Side-chain swaps in a minibinder against a Fur family regulator

The target is a Fur family transcriptional regulator from Slackia.

Target sequence: MRPDTRQTVQRSLVLEAVRASNDHPTAIDVFETVRGKHPSISRATVYRNLNVLADAGRIQRISVPDAADRFDWRLDAHGHGICVRCGKVVDVELNDGISIPSLVRGDAPMDIDSFTVVFSGICDECRGQESNSL

Starting binder sequence: MRIIKVRITLRYRNAKGVDEYEVLRSLAEDFENNGYTVLEAKPKLVKLITLDDDEERLYTDVTVDMVIARRQ

Backbone model:
């Protein structure tokens, strides 16, 4: 038997919980998903493993203005939209398939390791219901 | 005119001399050139040390928050 650590197993559980979500989970959403299958896991353990996975680039942390961070298992370059009415986060395609590094022009002598882009707006579902909510 | 909030975070590895205001200017100019008016923009720079299996990594994160409007 290979010498596996408890942290390696716990990290895999957290990664799978992020991958199983279709809605860009928050840290609390991930915790509830993992706890549903593994009731003894602590919140601190889940949050620590989310940070490790994001810092290592195995998942993407989506920094959301004025809201909790979200997580995405996709690692390819793409944008995110958040609905200010319902809080739903969706993937958005950037114009003409251009990545954000191509939009950051100039002679910056630096290595870009990764990036995130978040747009705040109103999703199609909320837009269709806009007049009915008042 | 619809107001859109945008947050962009760039992570630089082993960056030396990153100027968050130059990053802001470059991004704002790109949005202006792509049919948006930039109404408000502000940057934030954070230096991070991460650990993965006892290996230290130094990153610089630049976050630019903008308020933009699409031109007609």
């Amino acid at each position: 038997m290979r010498p596996d650590t408890r942290q390696t197993v716990q990290r895999s559980l957290v990664l799978e919980a992020v991958r199983a979500s279709n809605d860009h989970p928050t840290a609390i959403d991930v915790f509830e998903t993992v706890r549903g299958k593994h009731p003894s896991i602590s919140r601190a353990t889940v949050y620590r493993n989310l940070n490790v996975l994001a810092d290592a680039g195995r998942i993407q942390r989506i920094s959301v203005p004025d809201a909790a961070d979200r997580f995405d298992w996709r690692l390819d370059a793409h944008g995110h939209g958040i609905c200010v009415r319902c809080g739903k986060v969706v993937d958005v395609e950037l114009n003409d398939g251009i990545s954000i590094p191509s939009l950051v022009r100039g002679d910056a002598p630096m290595d870009i390791d990764s990036f995130t882009v978040v747009f705040s707006g109103i999703c199609d579902e909320c837009r269709g219901q806009e007049s009915n909510s008042l | 005119m619809r107001i859109i909030k945008v947050r962009i975070t760039l992570r630089y590895r082993n960056a030396k001399g990153v100027d968050e205001y130059e990053v802001l200017r470059s991004l704002a100019e790109d949005f202006e050139n792509n049919g948006y008016t930039v109404l408000e923009a502000k940057p934030k720079l954070v230096k991070l040390i991460t650990l993965d299996d006892d290996e230290e990594r130094l990153y610089t994160d630049v976050t630019v928050d903008m308020v933009i409007a699409r031109r007609q």

Every structure here, like every gain, loss or tie, is computed rather than measured.

1. Q: What does Val6Tyr/Leu27Val do to the starting binder? A: It makes a poorer predicted binder. Val6, on the binder's first strand, rests against target Phe119, while helix residue Leu27 has no lasting target contact. The variant cannot be placed reliably on the target, so its contacts offer no explanation. The starting design remains the current lead.

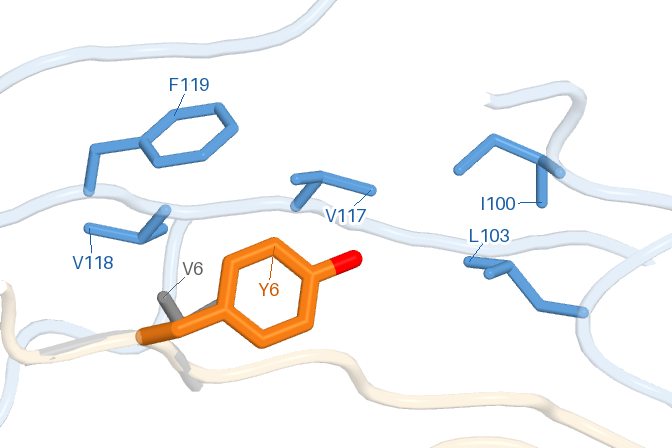
Val6Tyr, with the old side chain in gray, the new one in orange, and target residues including Val117 and Phe119 in blue. Throughout, dashed lines are the polar contacts of just the one model drawn; the discussion ignores those that don't recur across predictions.

2. Q: How does Ile8Leu/Arg13Asn, on the same strand, fare? A: Predicted binding is about the same, so neither swap is kept. Leu8 covers target Ile100 and Val117 as isoleucine does. Asn13 loses the salt bridge to target Asp113 but still touches it and adds a hydrogen bond to Asp111, plausibly an even trade.

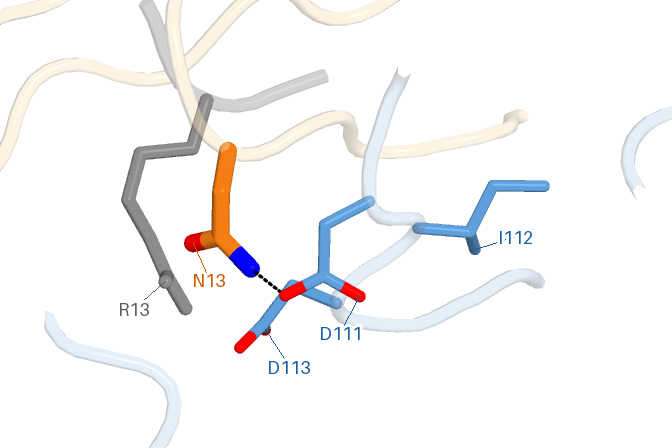
Arg13Asn beside target Asp111, Ile112 and Asp113.

3. Q: What comes of Lys5Arg/Val6Phe? A: The variant is neither a better nor a poorer predicted binder, and the current lead stands. Binder position 5 keeps its backbone hydrogen bond to target Ser120, and Phe6 takes over valine's contact with target Phe119. There appears to be room for a larger nonpolar group here, but no evident reward.

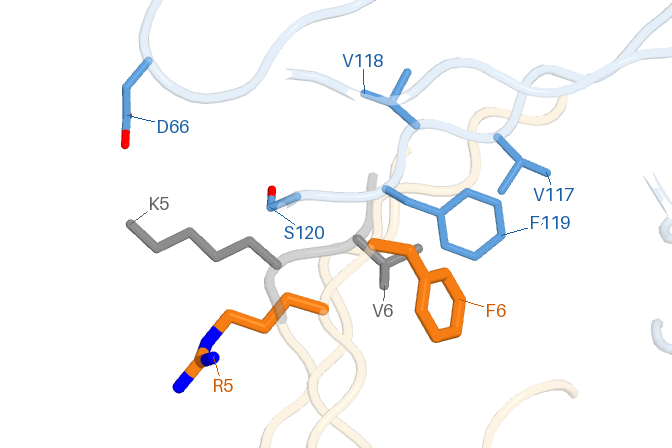
Lys5Arg/Val6Phe near target Asp66, Phe119 and Ser120.

4. Q: How does Leu10Glu/Arg11Tyr compare? A: It is a poorer predicted binder and is dropped. In the current lead, these first-strand residues meet target Phe115 and Asp55, respectively. No dependable model of the new complex emerges, but putting a charge against a nonpolar ring and removing a salt bridge could both be costly.

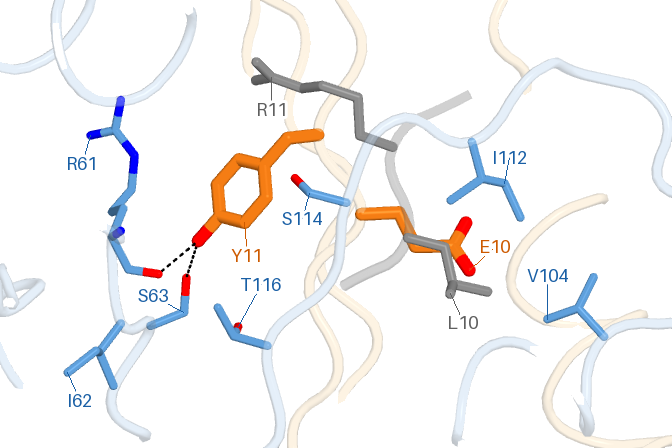
Leu10Glu/Arg11Tyr with target Ile112, Ser114 and Thr116.

5. Q: What follows from Arg7Lys/Asp30Arg? A: Predicted binding holds level, and the current lead is retained. Lys7 keeps the backbone bond to target Val118 but gives up arginine's contacts with Ser63 and Pro65. On the binder's helix, Arg30 still meets target Leu103 and adds hydrogen bonds to Ser102 and the Ser99 backbone. The loss and gain may cancel.

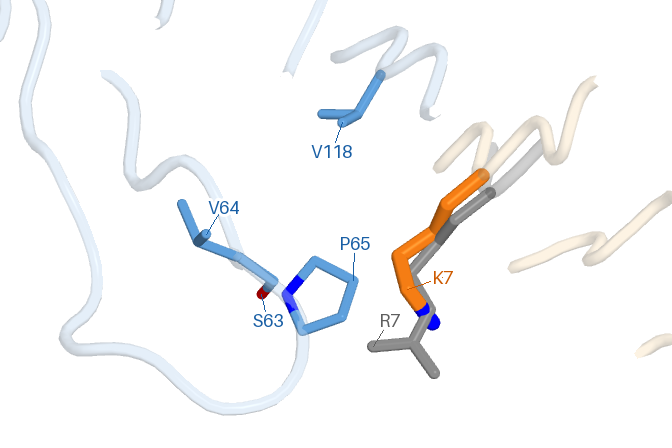
Arg7Lys beside target Ser63, Pro65 and Val118.

6. Q: What is the effect of Glu56Lys/Tyr59Phe? A: The result is a far better predicted binder, which becomes the current lead. Binder loop position 56 has no stable target contact either way, and the third-strand ring at 59 lies against target Asp113 with or without its hydroxyl. Elsewhere, binder Arg11 gains a hydrogen bond to the target's Ala54 backbone and contact with Asp113, while binder Arg13 settles against target Asp111. Added positive charge may suit this acidic patch, or losing the hydroxyl may give the arginines room.

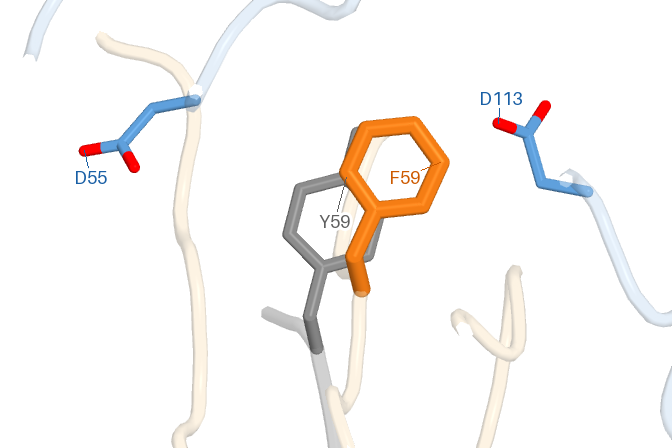
Tyr59Phe near target Asp55 and Asp113.

7. Q: Where does Tyr12Phe/Phe59Tyr leave the design? A: It is a far poorer predicted binder, so both swaps are discarded. First-strand Phe12 keeps target Ile112 and adds Met110, and Tyr59 still meets target Asp113. However, binder Ile49 and Leu51 lose hold of target Asp55 and Ala56. This fits a preference for phenylalanine at 59, though removing the Tyr12 hydroxyl could also be responsible.

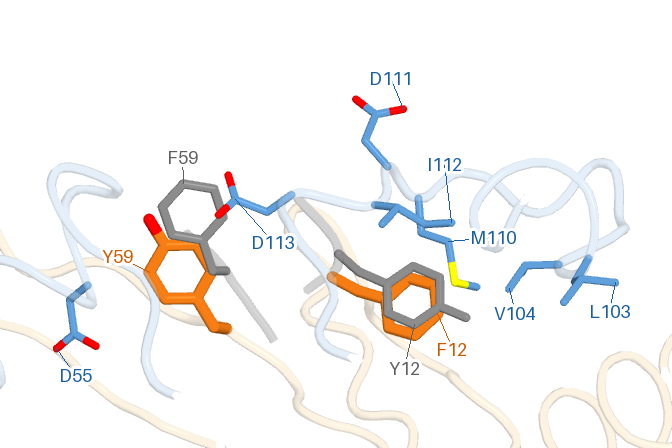
Tyr12Phe/Phe59Tyr with target Asp55, Met110, Ile112 and Asp113.

8. Q: How does Lys5Arg/Arg7Trp turn out? A: A much poorer predicted binder results, and it is set aside. Arg5 gains a salt bridge to target Asp66, while Trp7 spreads over target Ser63, Val64 and Pro65 without arginine's hydrogen bond to Ser63. Binder Lys47 also approaches the like-charged target Arg61. Since Lys5Arg is tolerated in variant 3, tryptophan is the likelier cause.

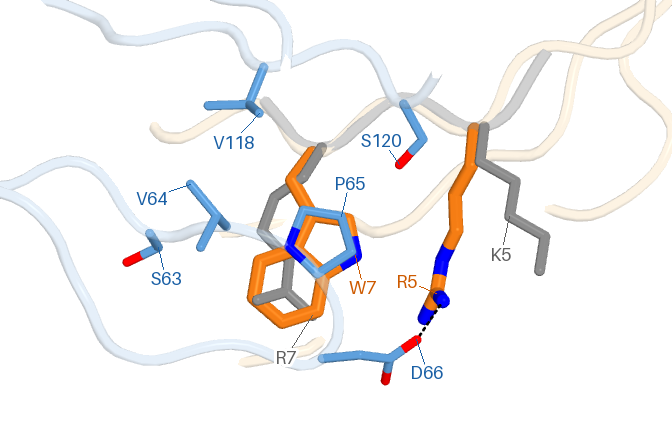
Lys5Arg/Arg7Trp beside target Ser63, Pro65 and Asp66.

9. Q: What happens with Tyr36Leu/Leu51Ile? A: Predicted binding is essentially unchanged, and the current lead stays. On the binder's second strand, Leu36 only grazes target Ile98, which tyrosine reaches well. In the loop, Ile51 keeps target Ala56 but loses Asp55. These contacts seem dispensable.

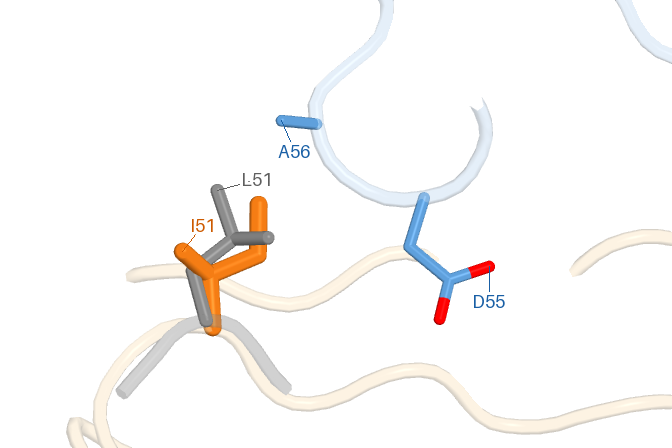
Leu51Ile next to target Asp55 and Ala56.

10. Q: What does Leu10Tyr/Asp19Ala yield? A: It yields a poorer predicted binder and is not kept. Leu10 only brushes target Ser114 and Phe115, whereas Tyr10 contacts target Ile100 and Ile112 and hydrogen-bonds to the Ile100 backbone. Binder loop position 19 remains without a lasting partner. Binder Arg13 loses its packing against target Asp113, so the larger ring may gain its contacts at the strand's expense.

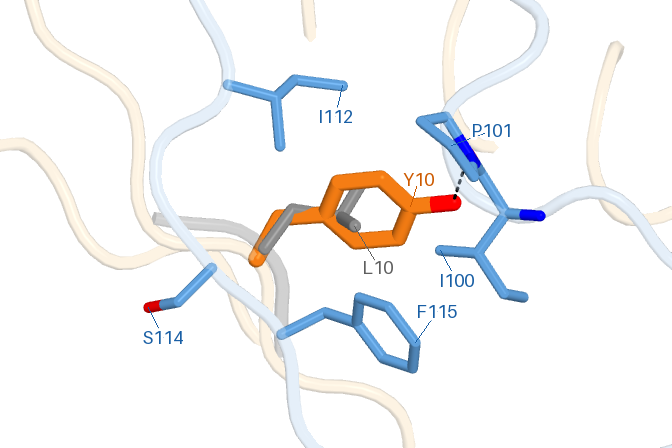
Leu10Tyr among target Ile100, Ile112, Ser114 and Phe115.

11. Q: How does Val6Met/Arg7Trp compare with the current lead? A: It is a far poorer predicted binder and goes no further. Met6 reaches target Val117 as well as Phe119. Trp7 lies on target Pro65 and Val118 but leaves Ser63, and binder Tyr36 loses target Ile98. As in variant 8, a rigid ring seems a poor substitute for arginine's flexible, polar reach.

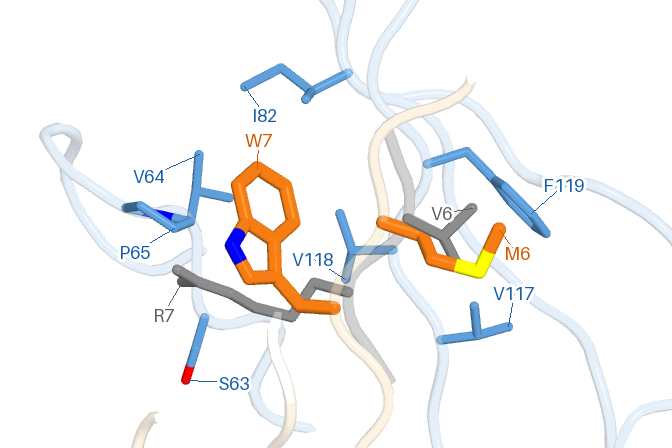
Val6Met/Arg7Trp with target Ser63, Pro65, Val117 and Phe119.

12. Q: What about Arg7Trp/Ile8Leu? A: This is a poorer predicted binder, leaving the current lead in place. Trp7 again trades target Ser63 for packing against Val118, while Leu8 keeps target Val117 and adds Ile100. Ile8Leu is tolerated in variant 2, so suspicion again falls on tryptophan.

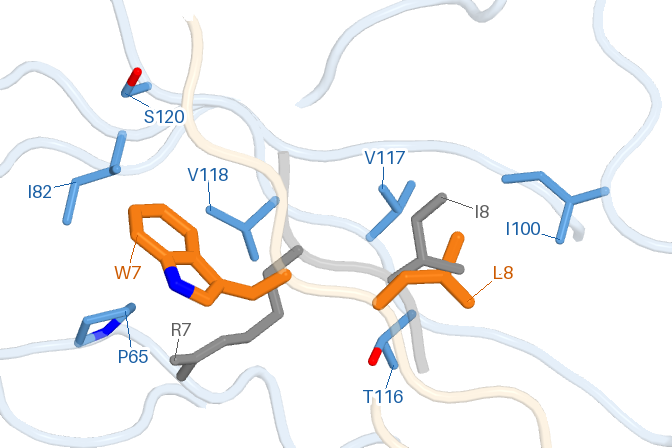
Arg7Trp/Ile8Leu near target Pro65, Ile100, Val117 and Val118.

13. Q: What results from Lys5Leu/Tyr12Lys? A: The pair makes a much poorer predicted binder and is dropped. Leu5 preserves the backbone pairing with target Ser120. Lys12 touches target Met110 in place of Ile112, and binder Arg13 no longer lies against target Asp111 and Asp113. Replacing a ring with a charge on this nonpolar patch may unsettle the end of the strand.

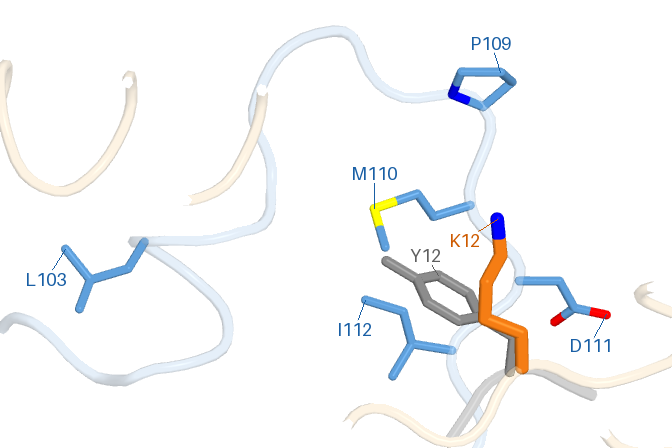
Tyr12Lys beside target Met110, Asp111 and Ile112.

14. Q: How does Lys5Leu/Glu22Asn fare? A: It is about as good a predicted binder as the current lead, which stays. Leu5 keeps its backbone bond to target Ser120 and also leans on that residue, while binder helix position 22 has no consistent target contact. This tolerance points to Tyr12Lys as the damaging swap in variant 13.

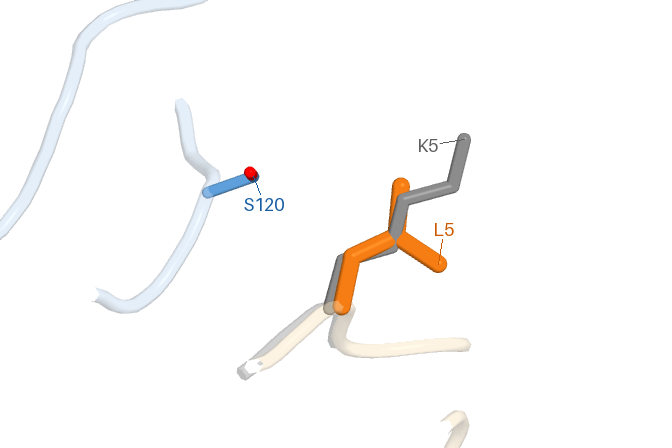
Lys5Leu next to target Ser120.

15. Q: What does Asp30Gly/Asn34Val, in the binder's helix, do? A: It gives a better predicted binder, and both swaps pass into the current lead. The old polar residues only skim the target around Gly97 to Pro101. Val34 now sits against target Leu103, which Gly30 just grazes. Binder Ile4, Ile8 and Leu10 gain target Phe119, Ile100 and Ile112, respectively, although binder Tyr36 loses target Ile98. A less polar helix face probably suits this hydrophobic surface, but neither swap can be credited alone.

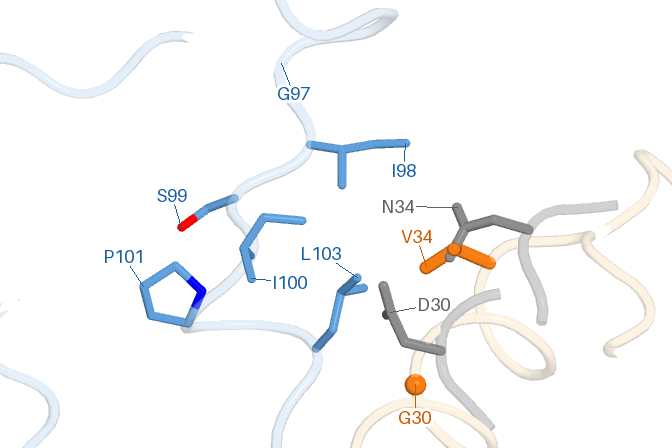
Asp30Gly/Asn34Val facing target Gly97, Ile98, Ile100 and Leu103.

16. Q: What comes of Arg7Ser/Tyr12Phe? A: The variant is a far poorer predicted binder and is discarded. Short Ser7 retains the backbone bond to target Val118 but reaches neither Ser63 nor Pro65. Phe12 keeps target Met110 and Ile112, yet binder Arg13 loses its salt bridge to target Asp111. Lysine at 7 sheds the same contacts without net cost in variant 5, and Tyr12Phe also appears in variant 7, so the missing hydroxyl may matter, though no direct contact explains why.

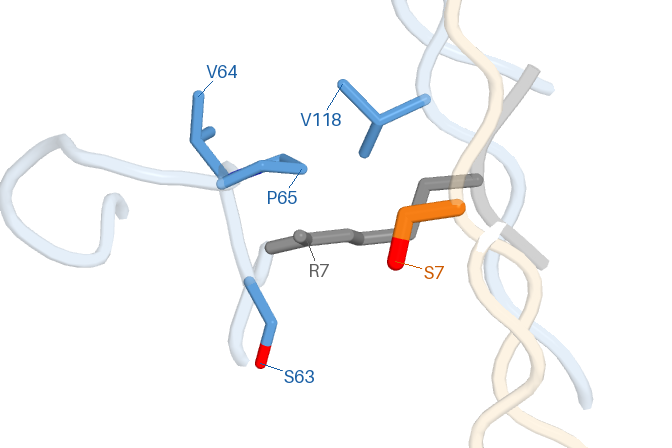
Arg7Ser near target Ser63, Pro65 and Val118.

17. Q: What is the effect of Arg11Gln/Gly30Leu? A: It produces a much poorer predicted binder, so the current lead holds. Gln11 maintains backbone pairing with target Asp113 and Ser114 but loses arginine's hydrogen bonds to the Ala54 and Asp55 backbone. Binder Arg13 also parts from target Asp111. Leu30 adds packing against target Ile98 and Leu103, which may either fail to compensate or itself shift the fit.

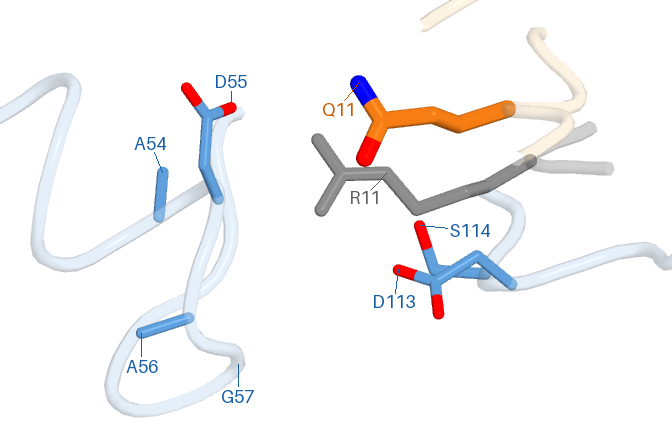
Arg11Gln with target Ala54, Asp55, Asp113 and Ser114.

18. Q: How does Lys5Trp/Arg13Gly turn out? A: It is a far poorer predicted binder and is not adopted. Both positions keep their backbone bonds, but Gly13 forfeits the packing and salt bridges with target Asp111 and Asp113. Binder position 5 accepts other swaps, so glycine is the likelier cause. Because asparagine at 13 is tolerated in variant 2, lost packing or a floppier strand may matter as well as charge.

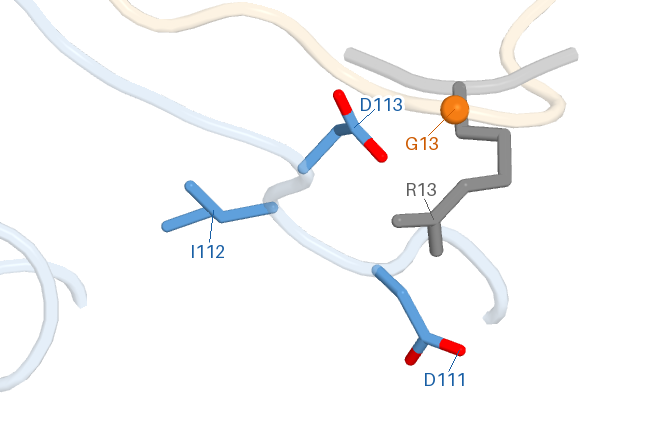
Arg13Gly beside target Asp111, Ile112 and Asp113.

The best design overall is variant 15, which carries Asp30Gly/Asn34Val/Glu56Lys/Tyr59Phe. It is a far better predicted binder than the start, with a confidently modelled interface.

Final binder sequence: MRIIKVRITLRYRNAKGVDEYEVLRSLAEGFENVGYTVLEAKPKLVKLITLDDDEKRLFTDVTVDMVIARRQ

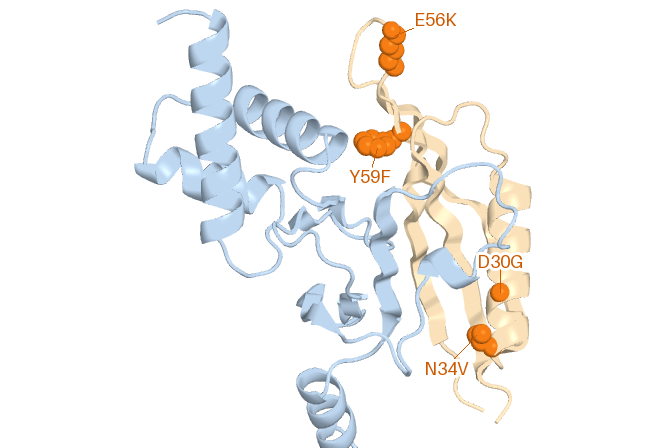
The final complex, with the target pale blue, the binder pale orange and the side chains that differ from the start as orange spheres.

The predictions favor a binder whose first strand pairs, backbone to backbone, with the target from Asp111 to Ser120. Nonpolar binder residues at 4, 6, 8 and 10, together with Tyr12, cover target Phe119, Val117, Ile100, Ile112 and Met110. The strand's other face suits long, polar side chains: binder Arg7 reaches target Ser63, Arg11 the target backbone at Ala54 and Asp55, and Arg13 the target's acidic Asp111 and Asp113. Beyond the strand, the predictions favor two binder pairs, Lys56 with Phe59, and Gly30 with Val34 facing target Leu103.

They disfavor tryptophan at binder position 7, lysine at 12 and glycine at 13. Less certainly, they argue against serine at 7, phenylalanine at 12, glutamate or tyrosine at 10, and replacing Arg11. All of these are inferences from paired swaps, and added packing brings no predicted gain in variants that disturb the arginines' contacts.